# Substitutions in a minibinder against heme oxygenase

The target was a biliverdin-producing heme oxygenase, an enzyme that opens the heme ring.

Target sequence: MTAEAVLAEPSRAMRLRLGTHATHEKLDKRIMSADPFGGLDRYATFLRVQHALHSRVDRYYLDPRLEALLPGLSTRRRLDSVLKDFEDVSGELPVPAVEADEPVDVPTALGWLYVVEGSNLGAAILLKTATKTLGLSETFGARHLAGHADGRALHWRNFTAALDAVSLQPEEDERAIEGARQAFAFVYDLVEREMPRA

The site was mostly helical and drew on three stretches of the target: A3 to D28, Y114 to K128, and D150 to T160. The binder was an 84-residue minibinder.

Starting binder sequence: SNKRIARKDFDKFLKEFLKGQDPFLLEFARDAMGGADSFLSKQLIRIGEDFAFFLEQLEGTYPGADKLAEKFKKAFIKFHKEQQ

In silico complex, binder last:
Amino acid sequence: MTAEAVLAEPSRAMRLRLGTHATHEKLDKRIMSADPFGGLDRYATFLRVQHALHSRVDRYYLDPRLEALLPGLSTRRRLDSVLKDFEDVSGELPVPAVEADEPVDVPTALGWLYVVEGSNLGAAILLKTATKTLGLSETFGARHLAGHADGRALHWRNFTAALDAVSLQPEEDERAIEGARQAFAFVYDLVEREMPRA
Amino acid sequence: SNKRIARKDFDKFLKEFLKGQDPFLLEFARDAMGGADSFLSKQLIRIGEDFAFFLEQLEGTYPGADKLAEKFKKAFIKFHKEQQ
């Protein structure tokens, strides 16, 4: 009997993980096949992906309904950090992304936010690699990979506790899982276009 | 029971389990413990679950992370039972 088996029902965060872990693994392996830390030119391709992703989700971080459900959500925005990192590495700001204007579906957005916030855990290893191989830091080129002042683990726990507390119908939980899958697919498509295999 | 598990005992477990791994993994596990000197059983289970989840999130970026996560779950269950 594992400690996990003692729980009566899996949390929403666990259901999101279970519904997406194979997709996440495939994506991470694909990203690393491009050797994104093999040089600043390769890292710049990774930053184009990060810029597109964070541009795509920034409206969720600014949505009042999502803020009410996830207190402090707007303080988690990383788009500004990505822009500064892009400028550090390339000497220029990226072309602004075209913003989507379709209405926000709250359950779908929760799935996207799960993916983006969850990426901050893996970012710990990426930051270490960026520092070691490229000389980057939390104040130059790798700001968007930085942890939170309270630590990555507590920052993640606070997000998942709020996420788990959101009241959703079963169909809405299914849309949240599908939203997370859409987010992974969106990033995978970006990586295929922007990050040539090494 | 309301028995508390000492931080130093869990830290010793983590150090031994992560011997030979990148030092950042132990740093992450220590951050997950926060500042407390001891834990209730339920608190420690959540810390262990969070760390197992962290290891699973590294699949694809840290070689062997998925296998390490599975080993951690088994070792953690044993450690936790020994504290009871």
């Amino acid at each position: 009997m594992t400690a996990e088996a003692v729980l009566a029902e899996p949390s929403r965060a666990m259901r999101l993980r279970l519904g997406t872990h194979a997709t996440h693994e495939k994506l991470d392996k694909r990203i690393m096949s491009a050797d994104p830390f093999g040089g600043l030119d390769r890292y710049a391709t990774f930053l184009r992906v990060q810029h597109a992703l964070h541009s795509r989700v920034d409206r969720y971080y600014l949505d009042p309904r999502l803020e009410a459900l996830l207190p402090g959500l707007s303080t988690r925005r990383r788009l500004d950090s990505v822009l500064k990192d892009f400028e550090d590495v390339s000497g220029e700001l990226p072309v602004p992304a075209v913003e989507a204007d379709e209405p926000v579906d709250v359950p779908t957005a929760l799935g996207w936010l799960y993916v983006v916030e969850g990426s901050n855990l893996g970012a710990a290893i990426l930051l270490k690699t960026a520092t070691k191989t490229l000389g980057l830091s939390e104040t130059f080129g790798a700001r968007h990979l930085a942890g939170h002042a309270d630590g990555r683990a507590l920052h993640w726990r606070n997000f998942t506790a709020a996420l788990d507390a959101v009241s959703l119908q079963p169909e809405e939980d299914e849309r949240a899982i599908e939203g997370a899958r859409q987010a992974f697919a969106f990033v995978y498509d970006l990586v295929e276009r922007e990050m040539p295999r090494a | 029971s309301n028995k508390r598990i000492a931080r130093k005992d869990f830290d010793k477990f983590l150090k031994e389990f992560l011997k030979g791994q990148d030092p950042f993994l132990l740093e992450f596990a220590r951050d997950a413990m926060g500042g407390a000197d001891s834990f209730l059983s339920k608190q420690l289970i959540r810390i262990g679950e969070d760390f197992a989840f962290f290891l699973e999130q590294l699949e694809g970026t840290y070689p062997g992370a998925d296998k390490l996560a599975e080993k951690f779950k088994k070792a953690f269950i044993k450690f936790h039972k020994e504290q009871q």

Every structure and binding outcome here was computed, and none was measured. Each mutant was compared with its parent, the best design up to that point. All substitutions were in the binder.

## 1. F28N/E49A/F53N

The interface after F28N/E49A/F53N was predicted to be far less stable. In the parent, F28 had rested against target L121, R152 and A153, and F53 against target R17, Y114, L121 and W156, while E49 only grazed target L7. The mutant could not be placed reliably on the target. Trading two aromatic rings for small amides probably removed important nonpolar packing, although no substitution was isolated. The parent was kept.

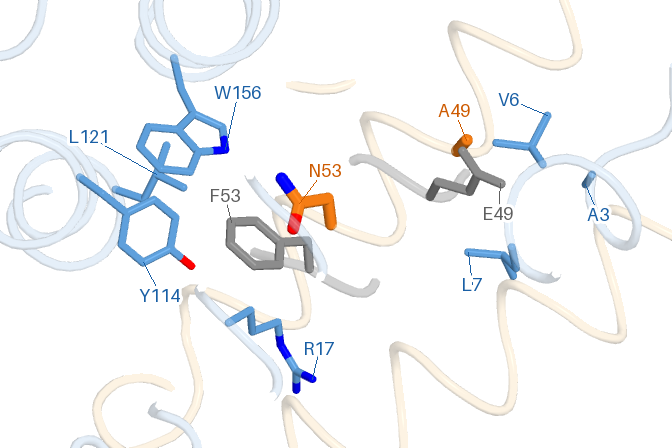
F53N and E49A near target L7, R17, Y114, L121 and W156, with old side chains gray, new ones orange and target residues blue. These views use one predicted model apiece and draw its polar contacts as dashes; the text goes by what most predictions agree on, which may be fewer bonds.

## 2. E49A/K81Y

The E49A/K81Y mutant was predicted to bind more tightly than the parent. A49 grazed target L7 as the glutamate had, and position 81 made no lasting contact either way. Elsewhere, binder F53 exchanged target L121 for A13 and M14, and binder Q57 lost a hydrogen bond to target H24. Alanine may have favored the helix, but the substituted residues' own contacts did not explain the gain. Both were carried forward.

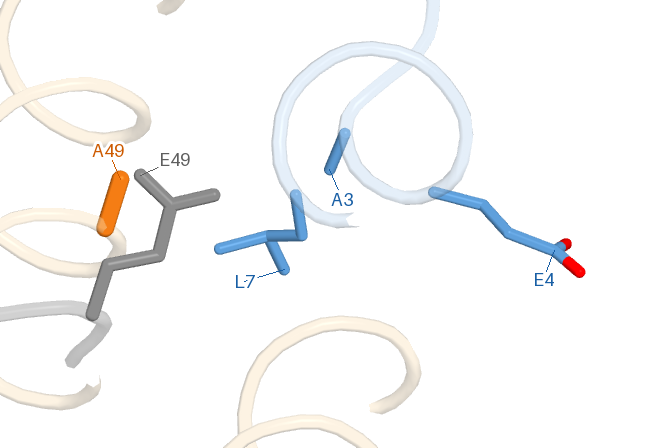
E49A beside target A3, E4 and L7.

## 3. A32W/F54V/Q57W

In this model, A32W/F54V/Q57W appeared to leave the binder worse at binding. W32 added packing against target A153, W156 and R157, while V54 kept only a light touch on target L121. W57 reached target H24 and G118 but gave up the glutamine's hydrogen bond to target Y114. Binder D66 and I77 also lost contacts, so the two bulky rings may have shifted the binder. None of the three was adopted from this mutant.

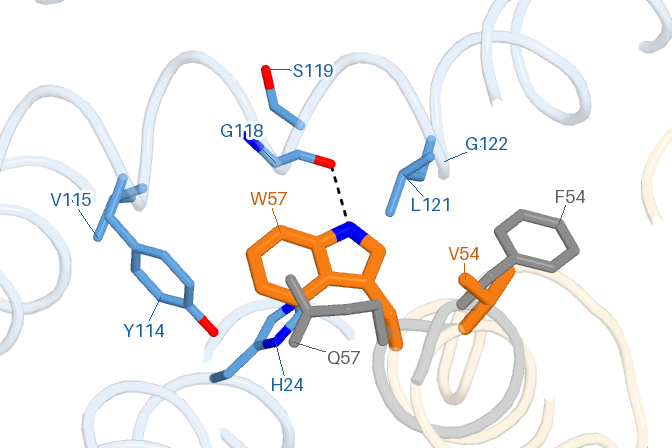
Q57W and F54V among target H24, Y114, G118 and L121.

## 4. F24I/A32L/G48A

Under F24I/A32L/G48A, predicted binding was far better. I24 kept the packing against target A124, and A48 made no lasting contact. Where A32 had offered a backbone hydrogen bond to target R157, L32 lay against both A153 and R157. Leucine plausibly covered nonpolar surface beyond alanine's reach, and replacing glycine may have steadied the third helix, but their shares could not be separated. This mutant became the parent.

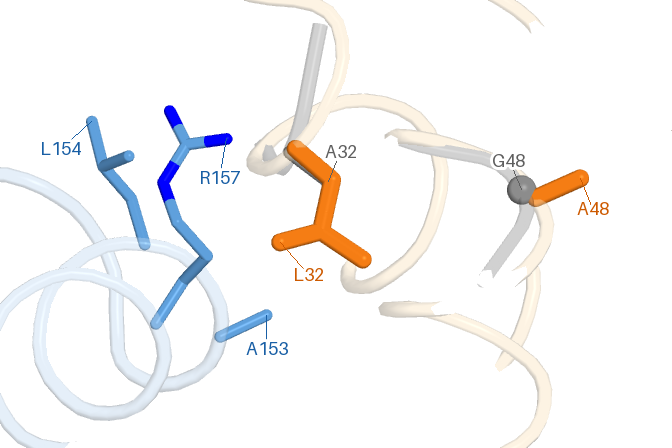
A32L and G48A with target A153, L154 and R157.

## 5. D31L/A49W/F53I

The modelled interface after D31L/A49W/F53I was far less stable, and no dependable bound structure emerged. In the parent, D31 had touched target G151, A49 had grazed target L7, and F53 had sat among target A13, M14, R17 and W156. Isoleucine may have underfilled that pocket, or tryptophan crowded its neighbors, and D31L could also have contributed. The parent stayed.

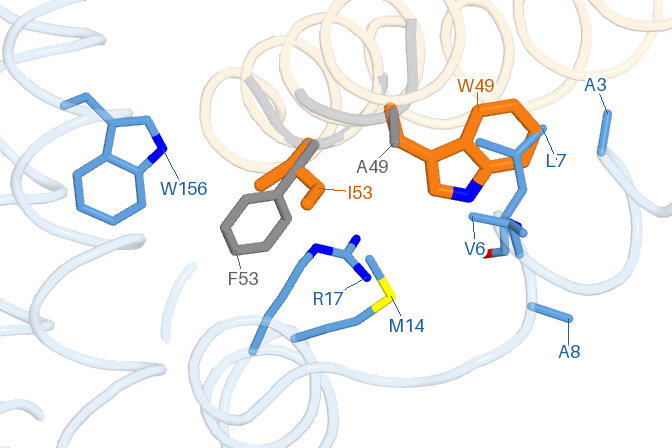
F53I and A49W laid onto the parent's pose, near target L7, M14, R17 and W156.

## 6. Q57F

The Q57F mutant was expected to bind less tightly than the parent. Glutamine had hydrogen-bonded to target Y114 while resting against L121 and W156. Phenylalanine touched all three, plus target H24 and G118, but could not make that bond. The position seemed to suit a slender polar side chain better than a ring with more contacts. Q57 was retained.

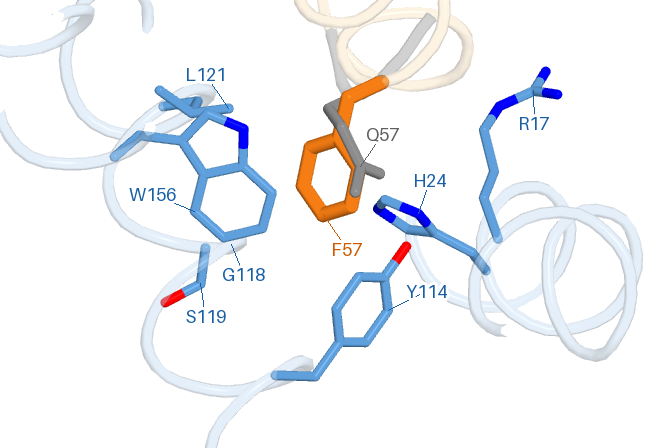
Q57F among target H24, Y114, G118, L121 and W156.

## 7. D50L

In this model, D50L left the binder far worse at binding. Leucine still lay against target R157, but the aspartate's salt bridge was gone, and binder F54 lost contact with target A153. Because this substitution stood alone, it suggested that nonpolar packing could not replace charge pairing with that arginine. D50 was retained.

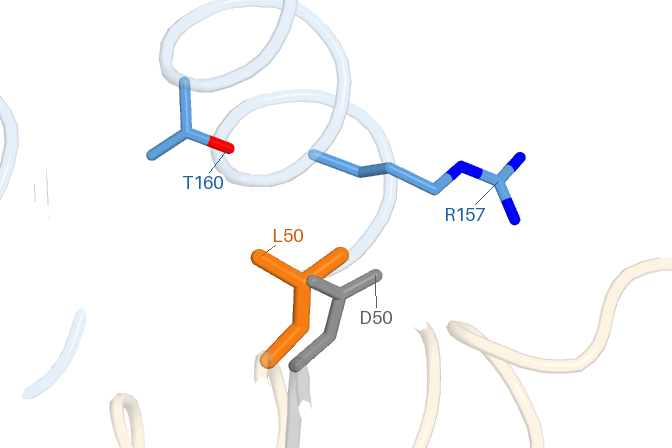
D50L beside target R157 and T160.

## 8. F54V

Under F54V, computed binding was far better. Phenylalanine had spanned target L121 and A153, whereas valine touched only L121. Binder F28 now reached target A153, binder D31 hydrogen-bonded to the backbone of target R152, and binder T61 met target I125. The smaller side chain may have let its neighbors settle closer. In mutant 3, the tryptophans or the different parent had presumably masked this benefit. F54V was carried forward.

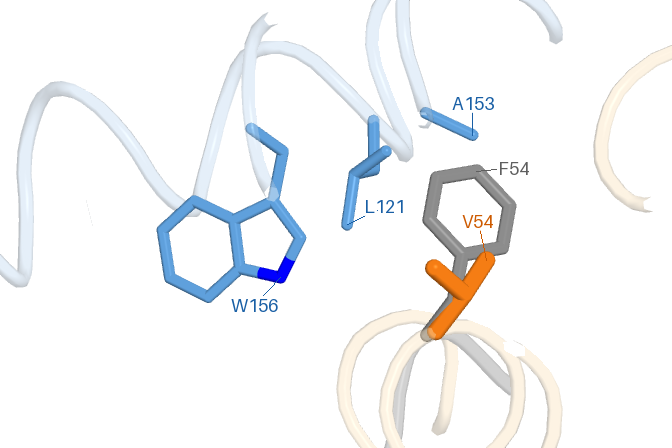
F54V with target L121, A153 and W156.

## 9. A48M/F53W

The interface after A48M/F53W was predicted to be less stable. M48 found no lasting partner. W53 kept the phenylalanine's contacts and added target T160, but binder Q57 lost its bond to target Y114, and binder Y62 and D66 parted from target I125 and R17, respectively. The larger ring may have displaced the surrounding interface, though it was not tested alone. The parent was kept.

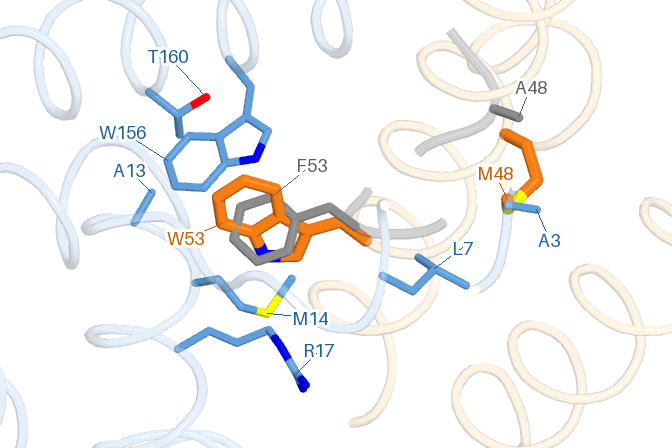
F53W and A48M near target L7, A13, M14, R17, W156 and T160.

## 10. Y62L/D66E

The Y62L/D66E mutant was predicted to bind about as tightly as the parent. Leucine took over the tyrosine's contact with target I125, and glutamate preserved the salt bridge to target R17. Each replacement apparently supplied the same useful chemistry in a different shape. Neither was carried forward.

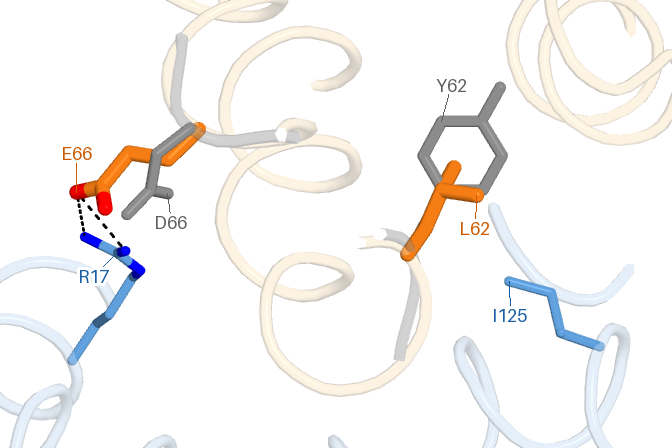
D66E and Y62L with target R17 and I125.

## 11. F53E/Q57N/I77R

In this model, F53E/Q57N/I77R appeared to weaken binding. E53 only brushed target M14 in the pocket the ring had filled. The shorter N57 kept target L121 but lost Y114 and W156, and R77 gave up the isoleucine's packing on target E4 and L7. Charged groups probably suited these packing positions poorly, but any of the three changes could have contributed. The parent stayed.

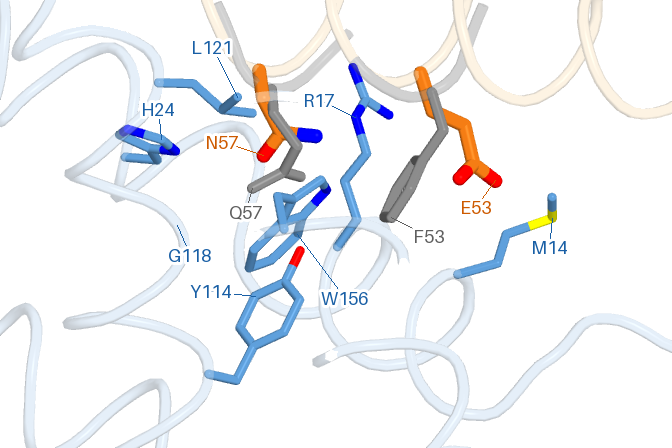
Q57N and F53E among target M14, R17, Y114, L121 and W156.

## 12. F28V/D50Y/F76L

Under F28V/D50Y/F76L, predicted binding was far worse. V28 held target A153 but no longer reached A124 or R152, and L76 lost a marginal contact with target L7. Y50 hydrogen-bonded to target W156 and T160 but forfeited the salt bridge to R157. That loss echoed D50L, although the smaller side chain at position 28 may also have mattered. The mutant was set aside.

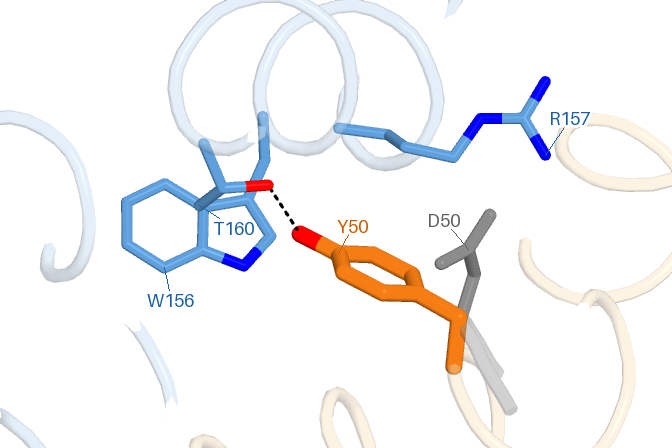
D50Y beside target W156, R157 and T160.

## 13. D66A

The modelled interface after D66A was about as stable as before. Alanine gave up the salt bridge to target R17, but binder E59 formed one instead, and binder E56 gained a backbone hydrogen bond with the same arginine. These neighbors plausibly compensated, making this charge easier to spare than that of D50. The parent was kept.

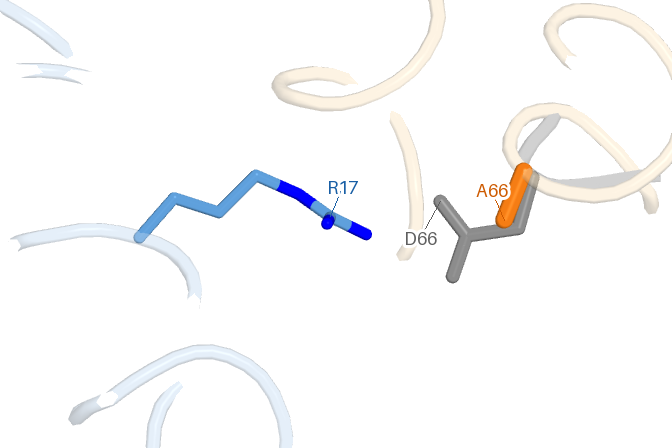
D66A beside target R17.

## 14. D22E/E56D/G60K

The D22E/E56D/G60K mutant was expected to bind far less tightly than the parent, and its placement on the target was uncertain. Previously, binder D22 had paired with target K128, binder E56 had lain against target R17, and binder G60 had grazed target D28. Both acids kept their charge but changed reach, and the loop may have needed glycine's flexibility. The cause remained unresolved, and the parent stayed.

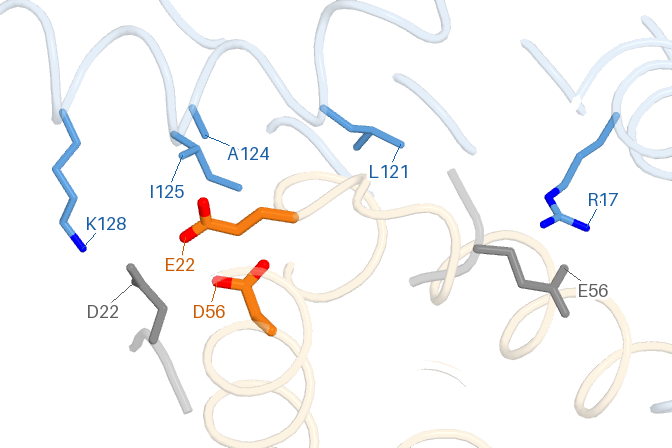
D22E and E56D laid onto the parent's pose, near target R17, I125 and K128.

## 15. P23E

In this model, P23E left the binder no better or worse at binding. Like proline, glutamate only skimmed target K128, forming no salt bridge despite the opposite charge. Binder E59 gained one with target R17, without evident benefit. Position 23 seemed peripheral, and the substitution was not kept.

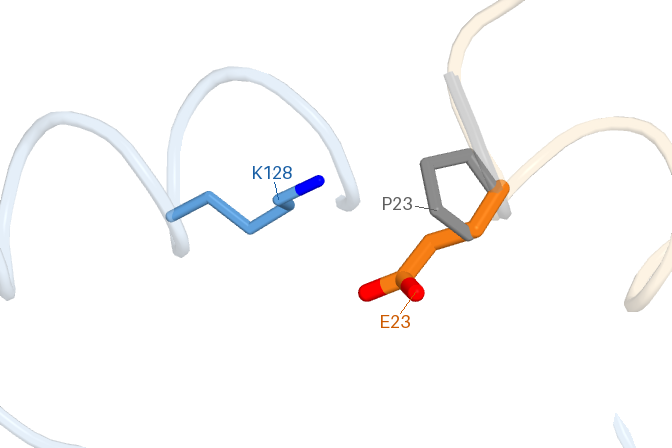
P23E beside target K128.

## 16. R46S/F53I

Under R46S/F53I, computed binding was worse. S46 lost only a glancing contact with target V6. I53 made faint contact with target M14 and W156, where phenylalanine had packed against both as well as A13 and R17. Poor filling of this pocket seemed the likelier cause, though F53I was not isolated. The parent was kept.

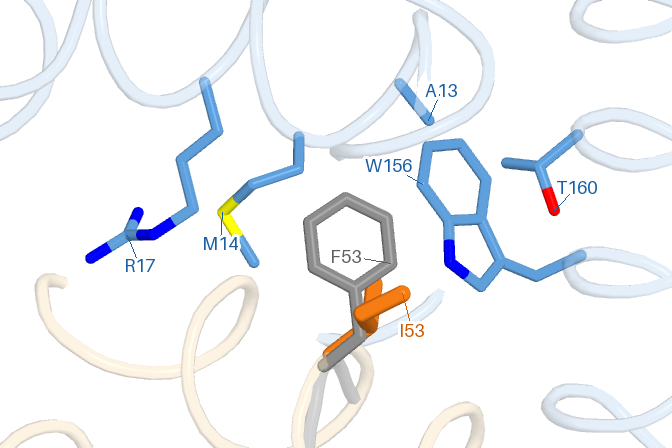
F53I among target A13, M14, R17 and W156.

## 17. I45Y/D50E

The interface after I45Y/D50E was predicted to be less stable. Y45 kept target A3 and V6 and added T2, while E50 preserved the salt bridge to target R157. However, like charges drew together, binder R46 near target R157 and binder D66 near target E25, and binder D31 lost its bond to target R152. The longer side chains may have nudged the binder out of register. Neither was kept.

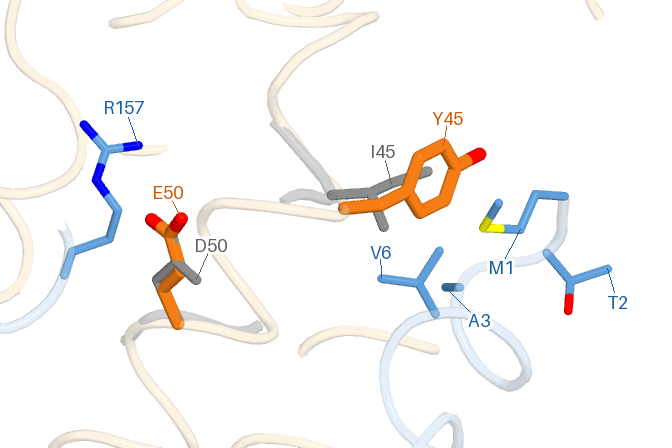
I45Y and D50E with target T2, A3, V6 and R157.

## The final design and what the target favors

The best design was mutant 8, which carried F24I/A32L/G48A/E49A/F54V/K81Y and was predicted to bind far better than the start.

Final binder sequence: SNKRIARKDFDKFLKEFLKGQDPILLEFARDLMGGADSFLSKQLIRIAADFAFVLEQLEGTYPGADKLAEKFKKAFIKFHYEQQ

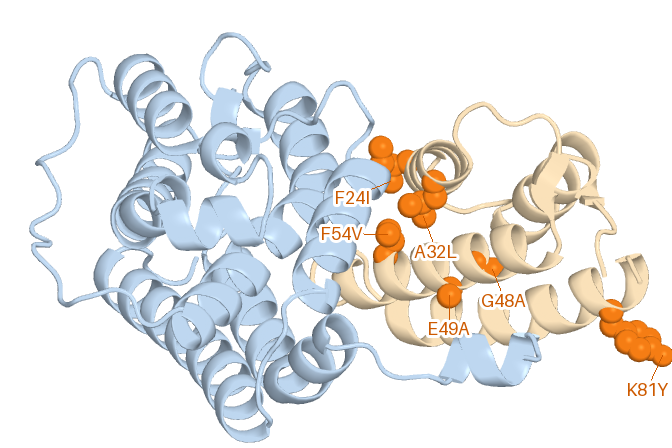
The final complex, with the target pale blue, the binder pale orange and side chains that differ from the start as orange spheres.

The predictions favored an interface centered on the binder's third helix: aspartate at 50 to pair with target R157, phenylalanine at 53 among target A13, M14, R17 and W156, a compact valine at 54 against target L121, and glutamine at 57 to hydrogen-bond with target Y114. Single substitutions supported the choices at 50, 54 and 57. Every mutant that replaced F53 fared worse, though each carried other changes.

On the second helix, combined substitutions pointed to an aromatic ring at 28 and leucine at 32, covering the surface around target A153. Binder positions 23, 62 and 66 tolerated the changes tried.

The predictions argued against removing the charge at 50, placing large rings at 54 or 57, or altering D22, E56 and G60 together. Extra contacts from a bulkier side chain often came with weaker predicted binding when a hydrogen bond or salt bridge was lost along the way.